# Nanobody mutations against a Streptomyces DUF4232 domain-containing protein

The target, a DUF4232 domain-containing protein from Streptomyces: MSSSTVRTARRRTLRIAAAALTAAAGLTLTACSGSDTGGSKAAAHLDTEAAAADNLKAAFATGEDAVPDPNASGGTTTSIVLTNKSSRTCTIGGFAGVDLRPDAGGPSWSLARSSAKHGSITLGPGDSTDFTLNLGMAKENDEGSWKPATVAVTPPNETTALTLKWPWGPLVHQDGATHPATFVNPIG

The starting nanobody (numbered sequentially, not by an antibody scheme): QVQLVESGGGLVQAGDSLRLSCAASGRLSRIYGLGWFRQAPGKERERVASIDIVLDETDYADSVKGRFTISRDNAKRTLYLQMNTLKPEDTAVYYCAAKRGAKTVYWGQGTQVTVSS

Co-folded model of the target and the binder:
């Protein structure tokens, strides 16, 4: 007596969404960091997971105009350049998260953001944009000076940071200050 | 305010080489992409080569790969395009460009390259 009919589970082709959902959002560009506003990224989901840190590269700008002047009255700036390493056109805007980290243990300093207005920038493959940091620089060994070892740059709408070595001198340590001289400006 | 000025164009025969130069009149603040574009008669302007001056990475249109080389001299604020093994299809006005993101913010006036067969 046999009667155990095992139903073959049909393979569900998970063709979600991708396609169908948003012909209407035909203007939707993929965010450079891969965390778009949840637009229909079905076709790009596989690409989007790789989009986070793998799609962007960060570096401090170089050259004479890029070097902060520790003697400038009223502060100085440096720039961090973000490059689209993907093969796709993408958008980026708003603020990166910027965390300064010490060489040895101890807390990170999460930088405040300026109130500056921001928008969105389109990057084709290999295109770059930047954002500036205002820096309150200190002299070596001054009271209250603090020198980062590394910088963690978290692109907008991402949780994975891009880590850079800090190439400059010490800062006035103002973690938690209401109006710090060191802060992040918008991308673009 | 920056001006880009191209030079080095001219009339050559197929198989010849030319080197184009692009001089900037001032500092290119917050510009990290430089490149060469060209426009042939009756066609749209197209990218030929680009360089990311922070990462020192270059990119080329497929039609020029292996024949053209982009380079720069930071001290002279000059961008170059070495064009080898020129073909009649390379005939165009060549433009130097400075980019911010995908947008070109400075254009040169262009230099004519004519390649006769």
């Amino acid at each position: 007596m046999s009667s155990s009919t095992v139903r073959t589970a049909r393979r569900r082709t998970l063709r979600i969404a991708a396609a169908a959902l948003t012909a209407a959002a035909g203007l939707t560009l993929t965010a450079c960091s891969g965390s778009d506003t949840g637009g229909s990224k079905a076709a790009a989901h596989l690409d989007t997971e790789a989009a986070a840190a793998d799609n962007l590269k960060a570096a401090f700008a170089t050259g004479e105009d890029a070097v902060p002047d520790p003697n400038a009255s009223g502060g100085t700036t440096t720039s961090i350049v973000l490059t689209n390493k993907s093969s796709r056109t993408c958008t980026i805007g708003g603020f990166a998260g910027v965390d300064l980290r010490p060489d040895a243990g101890g807390p990170s300093w999460s930088l405040a953001r300026s109130s500056a207005k921001h928008g969105s920038i389109t990057l084709g493959p290999g295109d770059s944009t930047d954002f500036t940091l205002n820096l309150g620089m200190a002299k070596e060994n001054d009271e209250g000076s603090w020198k980062p070892a590394t910088v963690a740059v978290t692109p907008p709408n991402e949780t994975t940071a891009l880590t850079l070595k800090w190439p400059w001198g010490p800062l006035v340590h103002q973690d938690g200050a209401t109006h710090p001289a060191t802060f992040v400006n918008p991308i673009g | 305010q920056v001006q880009l000025v191209e030079s080095g164009g001219g009339l050559v025969q197929a198989g010849d080489s030319l080197r184009l130069s692009c001089a900037a009149s001032g500092r290119l603040s917050r510009i990290y992409g430089l490149g060469w574009f060209r426009q042939a008669p009756g066609k749209e302007r197209e990218r030929v080569a680009s360089i990311d001056i922070v990462l020192d990475e270059t990119d080329y249109a497929d039609s020029v790969k292996g024949r053209f080389t982009i380079s720069r001299d930071n001290a002279k604020r000059t961008l170059y395009l070495q064009m080898n093994t020129l073909k009649p299809e390379d005939t165009a006005v060549y433009y130097c460009a400075a980019k911010r993101g995908a947008k070109t913010v400075y254009w040169g006036q262009g230099t004519q390259v004519t390649v006769s067969s």

All structures and binding effects here were predicted rather than measured, so experiments might disagree.

## CDR1 and CDR3 around target D127 to D130

Step 1 tried R30->H + G101->M on the starting nanobody, the first reference, and the predicted verdict was strongly detrimental. R30 had formed a salt bridge with target D130, while G101 had grazed target D127 and S128. Mostly neutral histidine would be a poor partner for aspartate, but the variant could not be placed reliably, and neither mutation could be singled out.

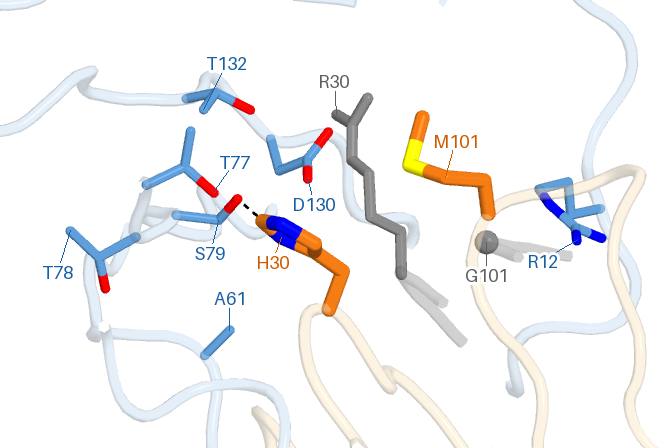
R30->H + G101->M near target A61, D130 and T132, with old side chains gray, new ones orange and target residues blue. The close-ups each come from a single predicted structure, whose polar contacts are dashed; the description keeps to bonds found in a majority of the models.

In step 2, the G101->R variant was predicted to bind far less tightly than the reference. This mutation alone left no dependable binding mode, suggesting that a long, charged side chain fitted poorly where glycine had sat.

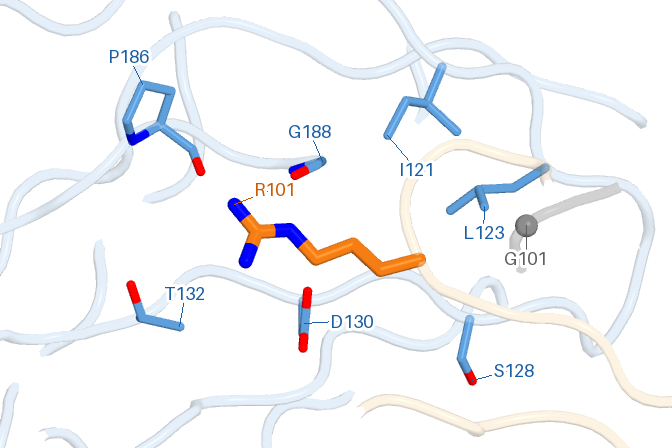
G101->R laid onto the reference pose, near target I121, L123, S128 and D130.

With R30->K + V105->F in step 3, computed binding came out much weaker. Lysine retained the charge that had paired with target D130, and V105 had made no lasting contact. With the new placement uncertain, the contacts did not explain the loss.

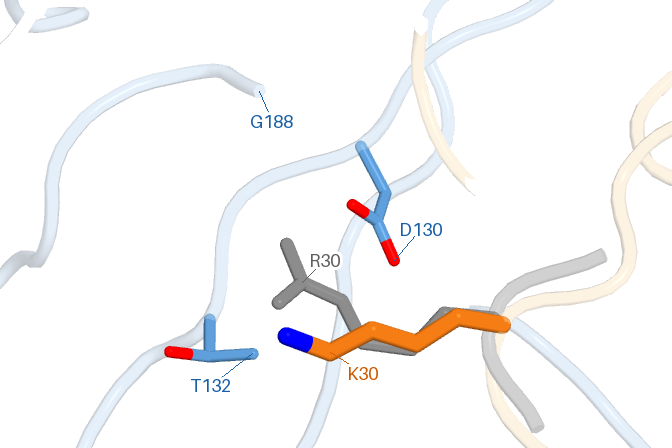
R30->K laid onto the reference pose, near target D130, T132 and G188.

Step 4, R30->H + Y32->D, was modelled as sharply lowering affinity. Y32 had rested against target A61, V81 and D130 and hydrogen-bonded to the last. No convincing complex emerged, plausibly because the pair removed a ring and a positive charge while putting an acid beside target D130.

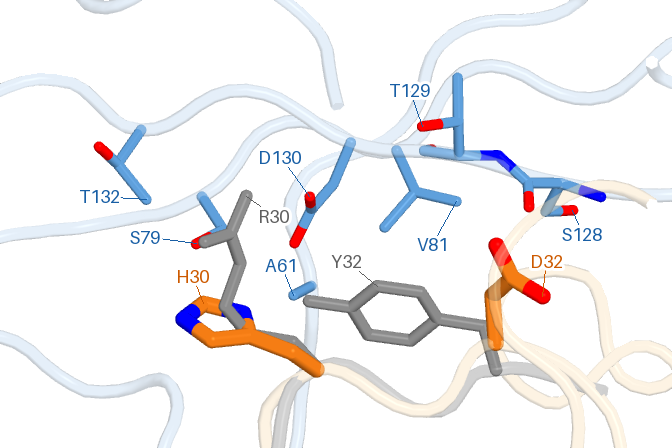
R30->H + Y32->D laid onto the reference pose, near target A61, V81 and D130.

As for step 5, R27->P + Y32->W, predicted binding got worse. R27 had lain against target D65 in a salt bridge, which proline cannot form, and proline also restricts the backbone. The model was too uncertain to show what the tryptophan did.

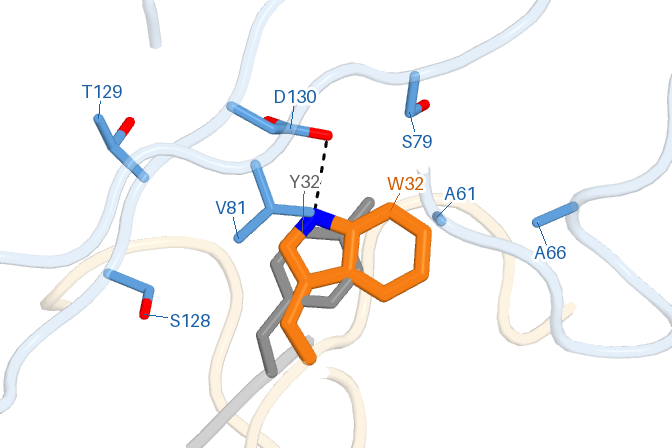
Y32->W in the double mutant, with target A61, V81 and D130.

Step 6 took Y32->W alone, and the predicted verdict was beneficial. The larger ring covered target V81, S128, T129 and D130 and hydrogen-bonded to S128. That wider coverage apparently outweighed the loss of the salt bridges from binder R27 and K99. The result also implicated the proline in step 5. This variant became the reference.

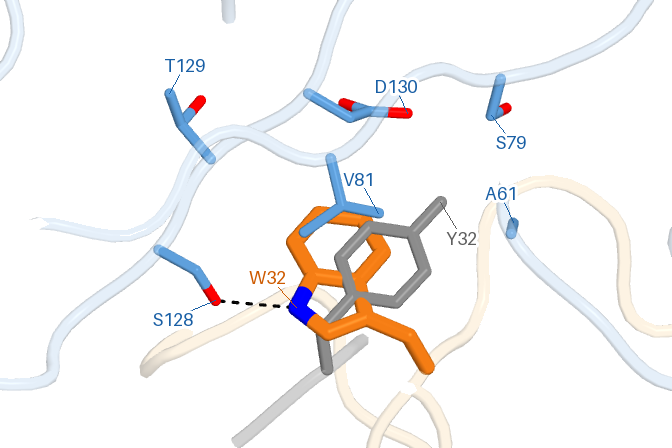
Y32->W with target V81, S128, T129 and D130.

## CDR2 and the surrounding salt bridges

In step 7, the R30->K + D52->N variant was predicted to bind more tightly, and both mutations were carried forward. Like the arginine, K30 paired with target D130 and bonded to the backbone of target G188. D52 had lacked a stable partner, whereas N52 hydrogen-bonded to target T83, S128 and the G126 backbone. Binder K99 also regained its salt bridge. An amide can donate hydrogen bonds that a carboxylate cannot, which may explain the gain, though neither mutation was tested alone.

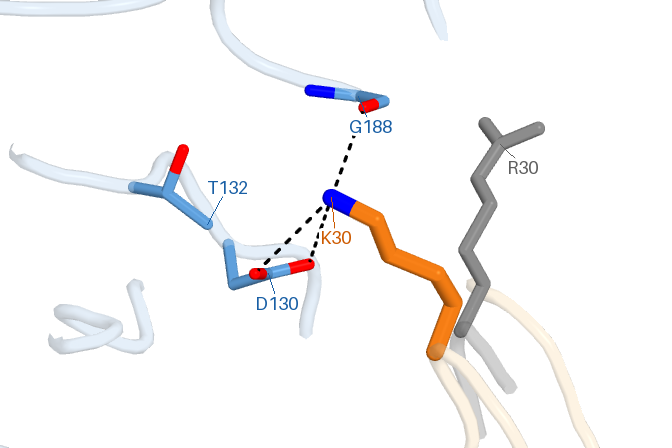
R30->K with the old binder laid onto the new pose, near target D130, T132 and G188.

With K99->Y in step 8, modelled binding came out far weaker than the reference. The salt bridge to target D127 disappeared, and tyrosine found no lasting substitute. The nanobody shifted, and its N52 lost the bond to target G126, so the charge pair probably helped position the neighbouring loops.

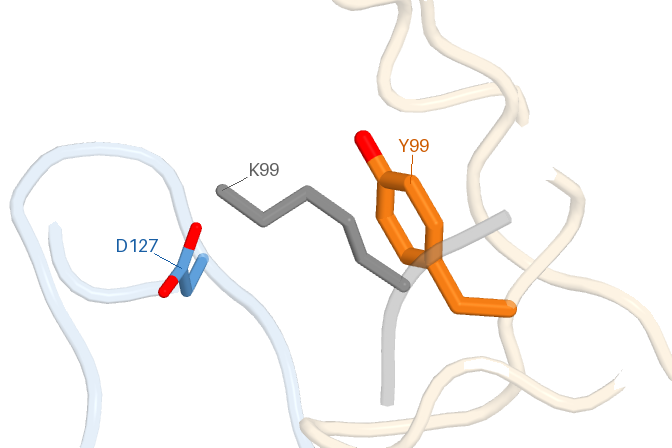
K99->Y with target D127.

Step 9, G33->T + V54->Q, was predicted to enhance affinity and became the reference. Q54 kept valine's contact with target V81, and its longer, polar side chain added hydrogen bonds to the backbone of target F60 and T62. T33 only brushed target D127. The added bonds offered a plausible reason, but the two contributions were not separated.

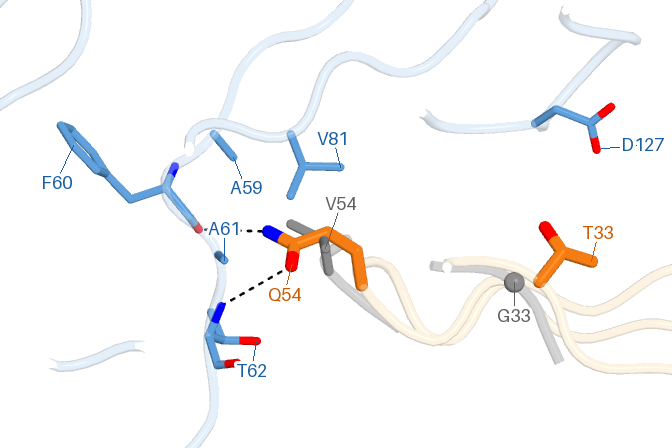
G33->T + V54->Q with target F60, T62, V81 and D127.

When it came to R27->Y + L55->P in step 10, predicted binding got much worse. Y27 still touched target D65 but could not form the salt bridge, and P55 gave up leucine's packing against target K57 and T83. Binder N52 and Q54 each lost a contact too, perhaps because proline distorted CDR2.

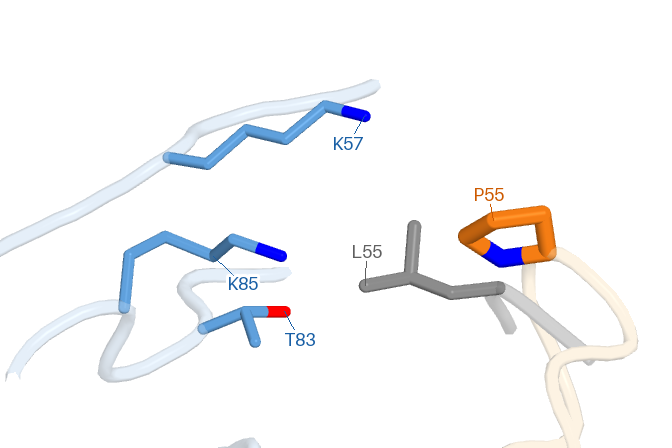
L55->P with target K57, T83 and K85.

Step 11 tried K30->T + L55->N, and the computed verdict was strongly detrimental. Threonine lacked the charge to pair with target D130, and asparagine lacked the greasy surface that had met target K57 and T83. Either could have mattered, as no trustworthy arrangement was found.

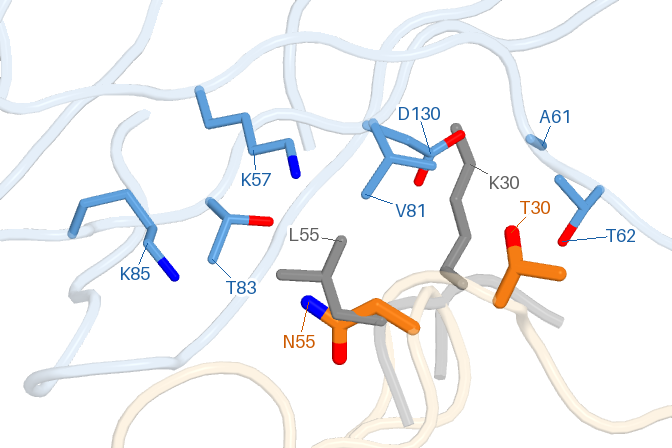
K30->T + L55->N laid onto the reference pose, near target K57, T83 and D130.

## CDR3 beside target I121 to T129

In step 12, the G101->K variant was predicted to bind far less tightly than the reference. Glycine had lightly touched target I121 to L123, D127 and S128. Lysine instead formed a salt bridge with target D130 and bonded to the backbone of target G188. Meanwhile, binder W32 lost its hydrogen bond to target D130, A102 its backbone bond to target T122, and R27 its salt bridge. The new contacts apparently did not repay what they displaced.

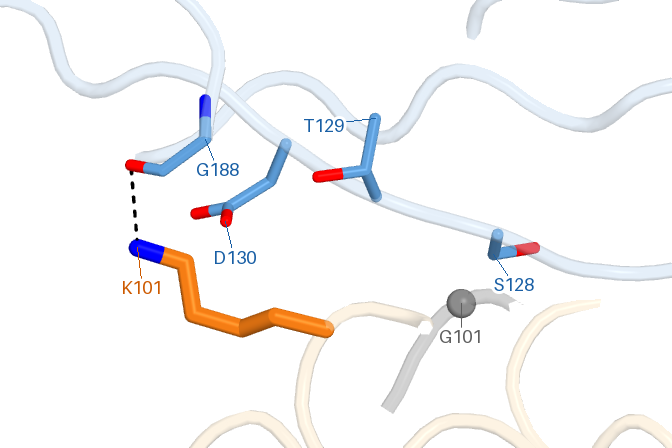
G101->K with the old binder laid onto the new pose, near target D130 and G188.

With R27->T + G101->P in step 13, computed binding came out much weaker. T27 no longer held target D65. Proline settled against target T129, but neighbouring binder A102 lost its grip on target T122 and L123, so two separate patches suffered at once.

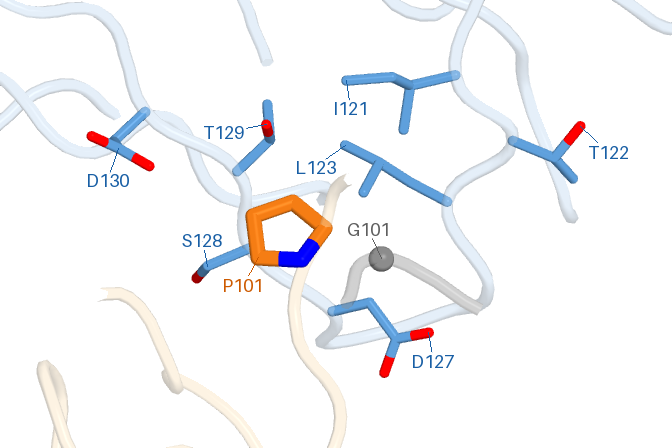
G101->P with target T122, L123 and T129.

Step 14, E57->R + G101->S, was modelled as greatly lowering affinity. E57 had formed a salt bridge with target K85, which the like-charged arginine merely skimmed. S101 hardly met target S128. The nanobody moved, pulling its W32 away from target A61, V81 and T129, and either mutation could have driven that.

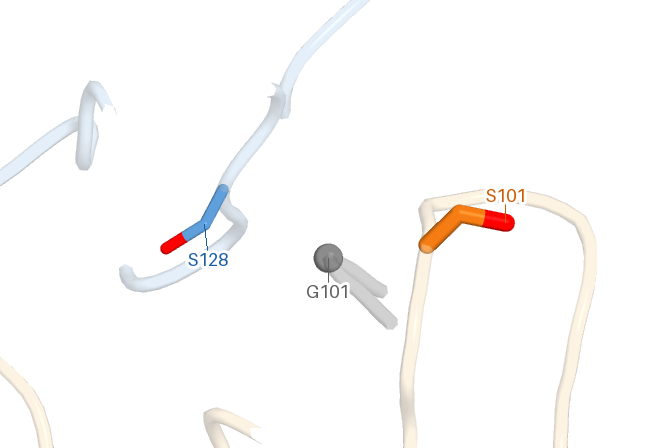
G101->S with the old binder laid onto the new pose, near target S128.

As for G101->D in step 15, predicted binding got worse. Aspartate lay against target I121 and T129 and hydrogen-bonded to the latter, yet binder A102 again lost its backbone bond to target T122. Since both charges had now hurt as single mutations, glycine's small size or backbone freedom was probably what suited this position.

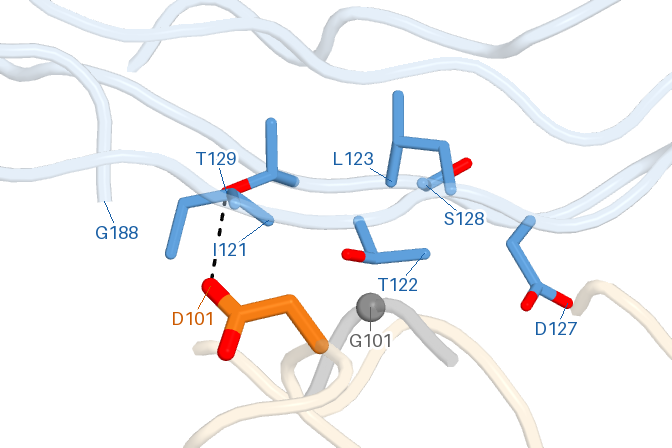
G101->D with target I121, T122, L123 and T129.

## The patches at target V81 and T122

Step 16 restored two starting residues with W32->Y + Q54->V, and the predicted verdict was detrimental. Tyrosine kept most of tryptophan's contacts but missed target A61. Valine still met target V81 but could not bond to the backbone of target F60 and T62. This agreed with steps 6 and 9 without showing each reversal's share.

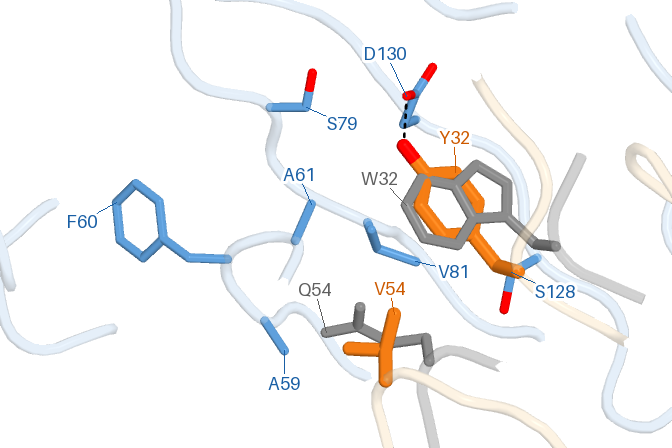
W32->Y + Q54->V with target F60, A61, V81 and D130.

In step 17, the A102->K variant was predicted to bind about as tightly as the reference and was not kept. Lysine lost alanine's packing against target L123 but preserved the hydrogen bonds to target T122 and D127. Those came from the binder's backbone, which probably explained the tolerance.

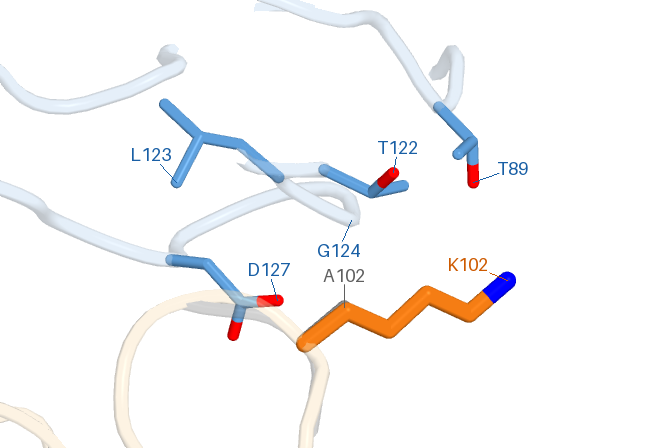
A102->K with target T122, L123 and D127.

## The whole interface

The best design came from step 9 and carried R30->K + Y32->W + G33->T + D52->N + V54->Q. It was predicted to bind far better than the start, with a confidently modelled interface.

Its sequence: QVQLVESGGGLVQAGDSLRLSCAASGRLSKIWTLGWFRQAPGKERERVASINIQLDETDYADSVKGRFTISRDNAKRTLYLQMNTLKPEDTAVYYCAAKRGAKTVYWGQGTQVTVSS

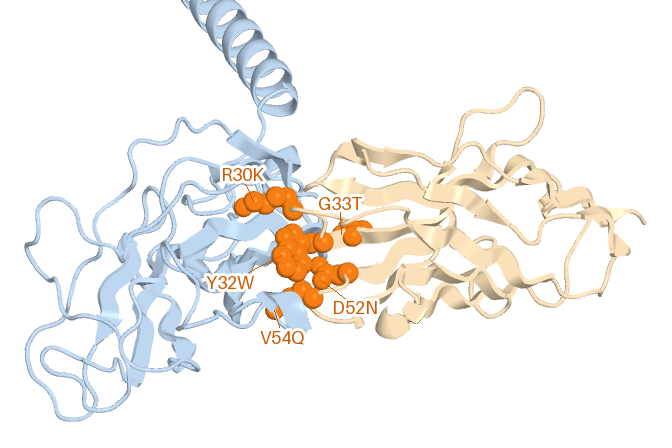
The final complex, with the target pale blue, the binder pale orange and side chains that differ from the start as orange spheres.

The predictions favored a large aromatic at binder position 32, tryptophan over tyrosine, spanning target A61, V81 and S128 to D130. In CDR2 they favored amides at 52 and 54 that could bond to the target's backbone, and leucine at 55 against target K57 and T83, although all three preferences came from paired mutations.

Around that centre, the preferred design matched charges: binder R27, K30 and K99 faced target D65, D130 and D127 respectively, and binder E57 faced target K85. Only K99 was tested alone. In CDR3, the predictions favored glycine at 101 and a backbone at 102 able to pair with target T122, with either alanine or lysine as its side chain.

They argued against removing or reversing those charges, against proline at binder 27 and possibly 55, and against replacing binder G101, even with a residue that made attractive contacts of its own.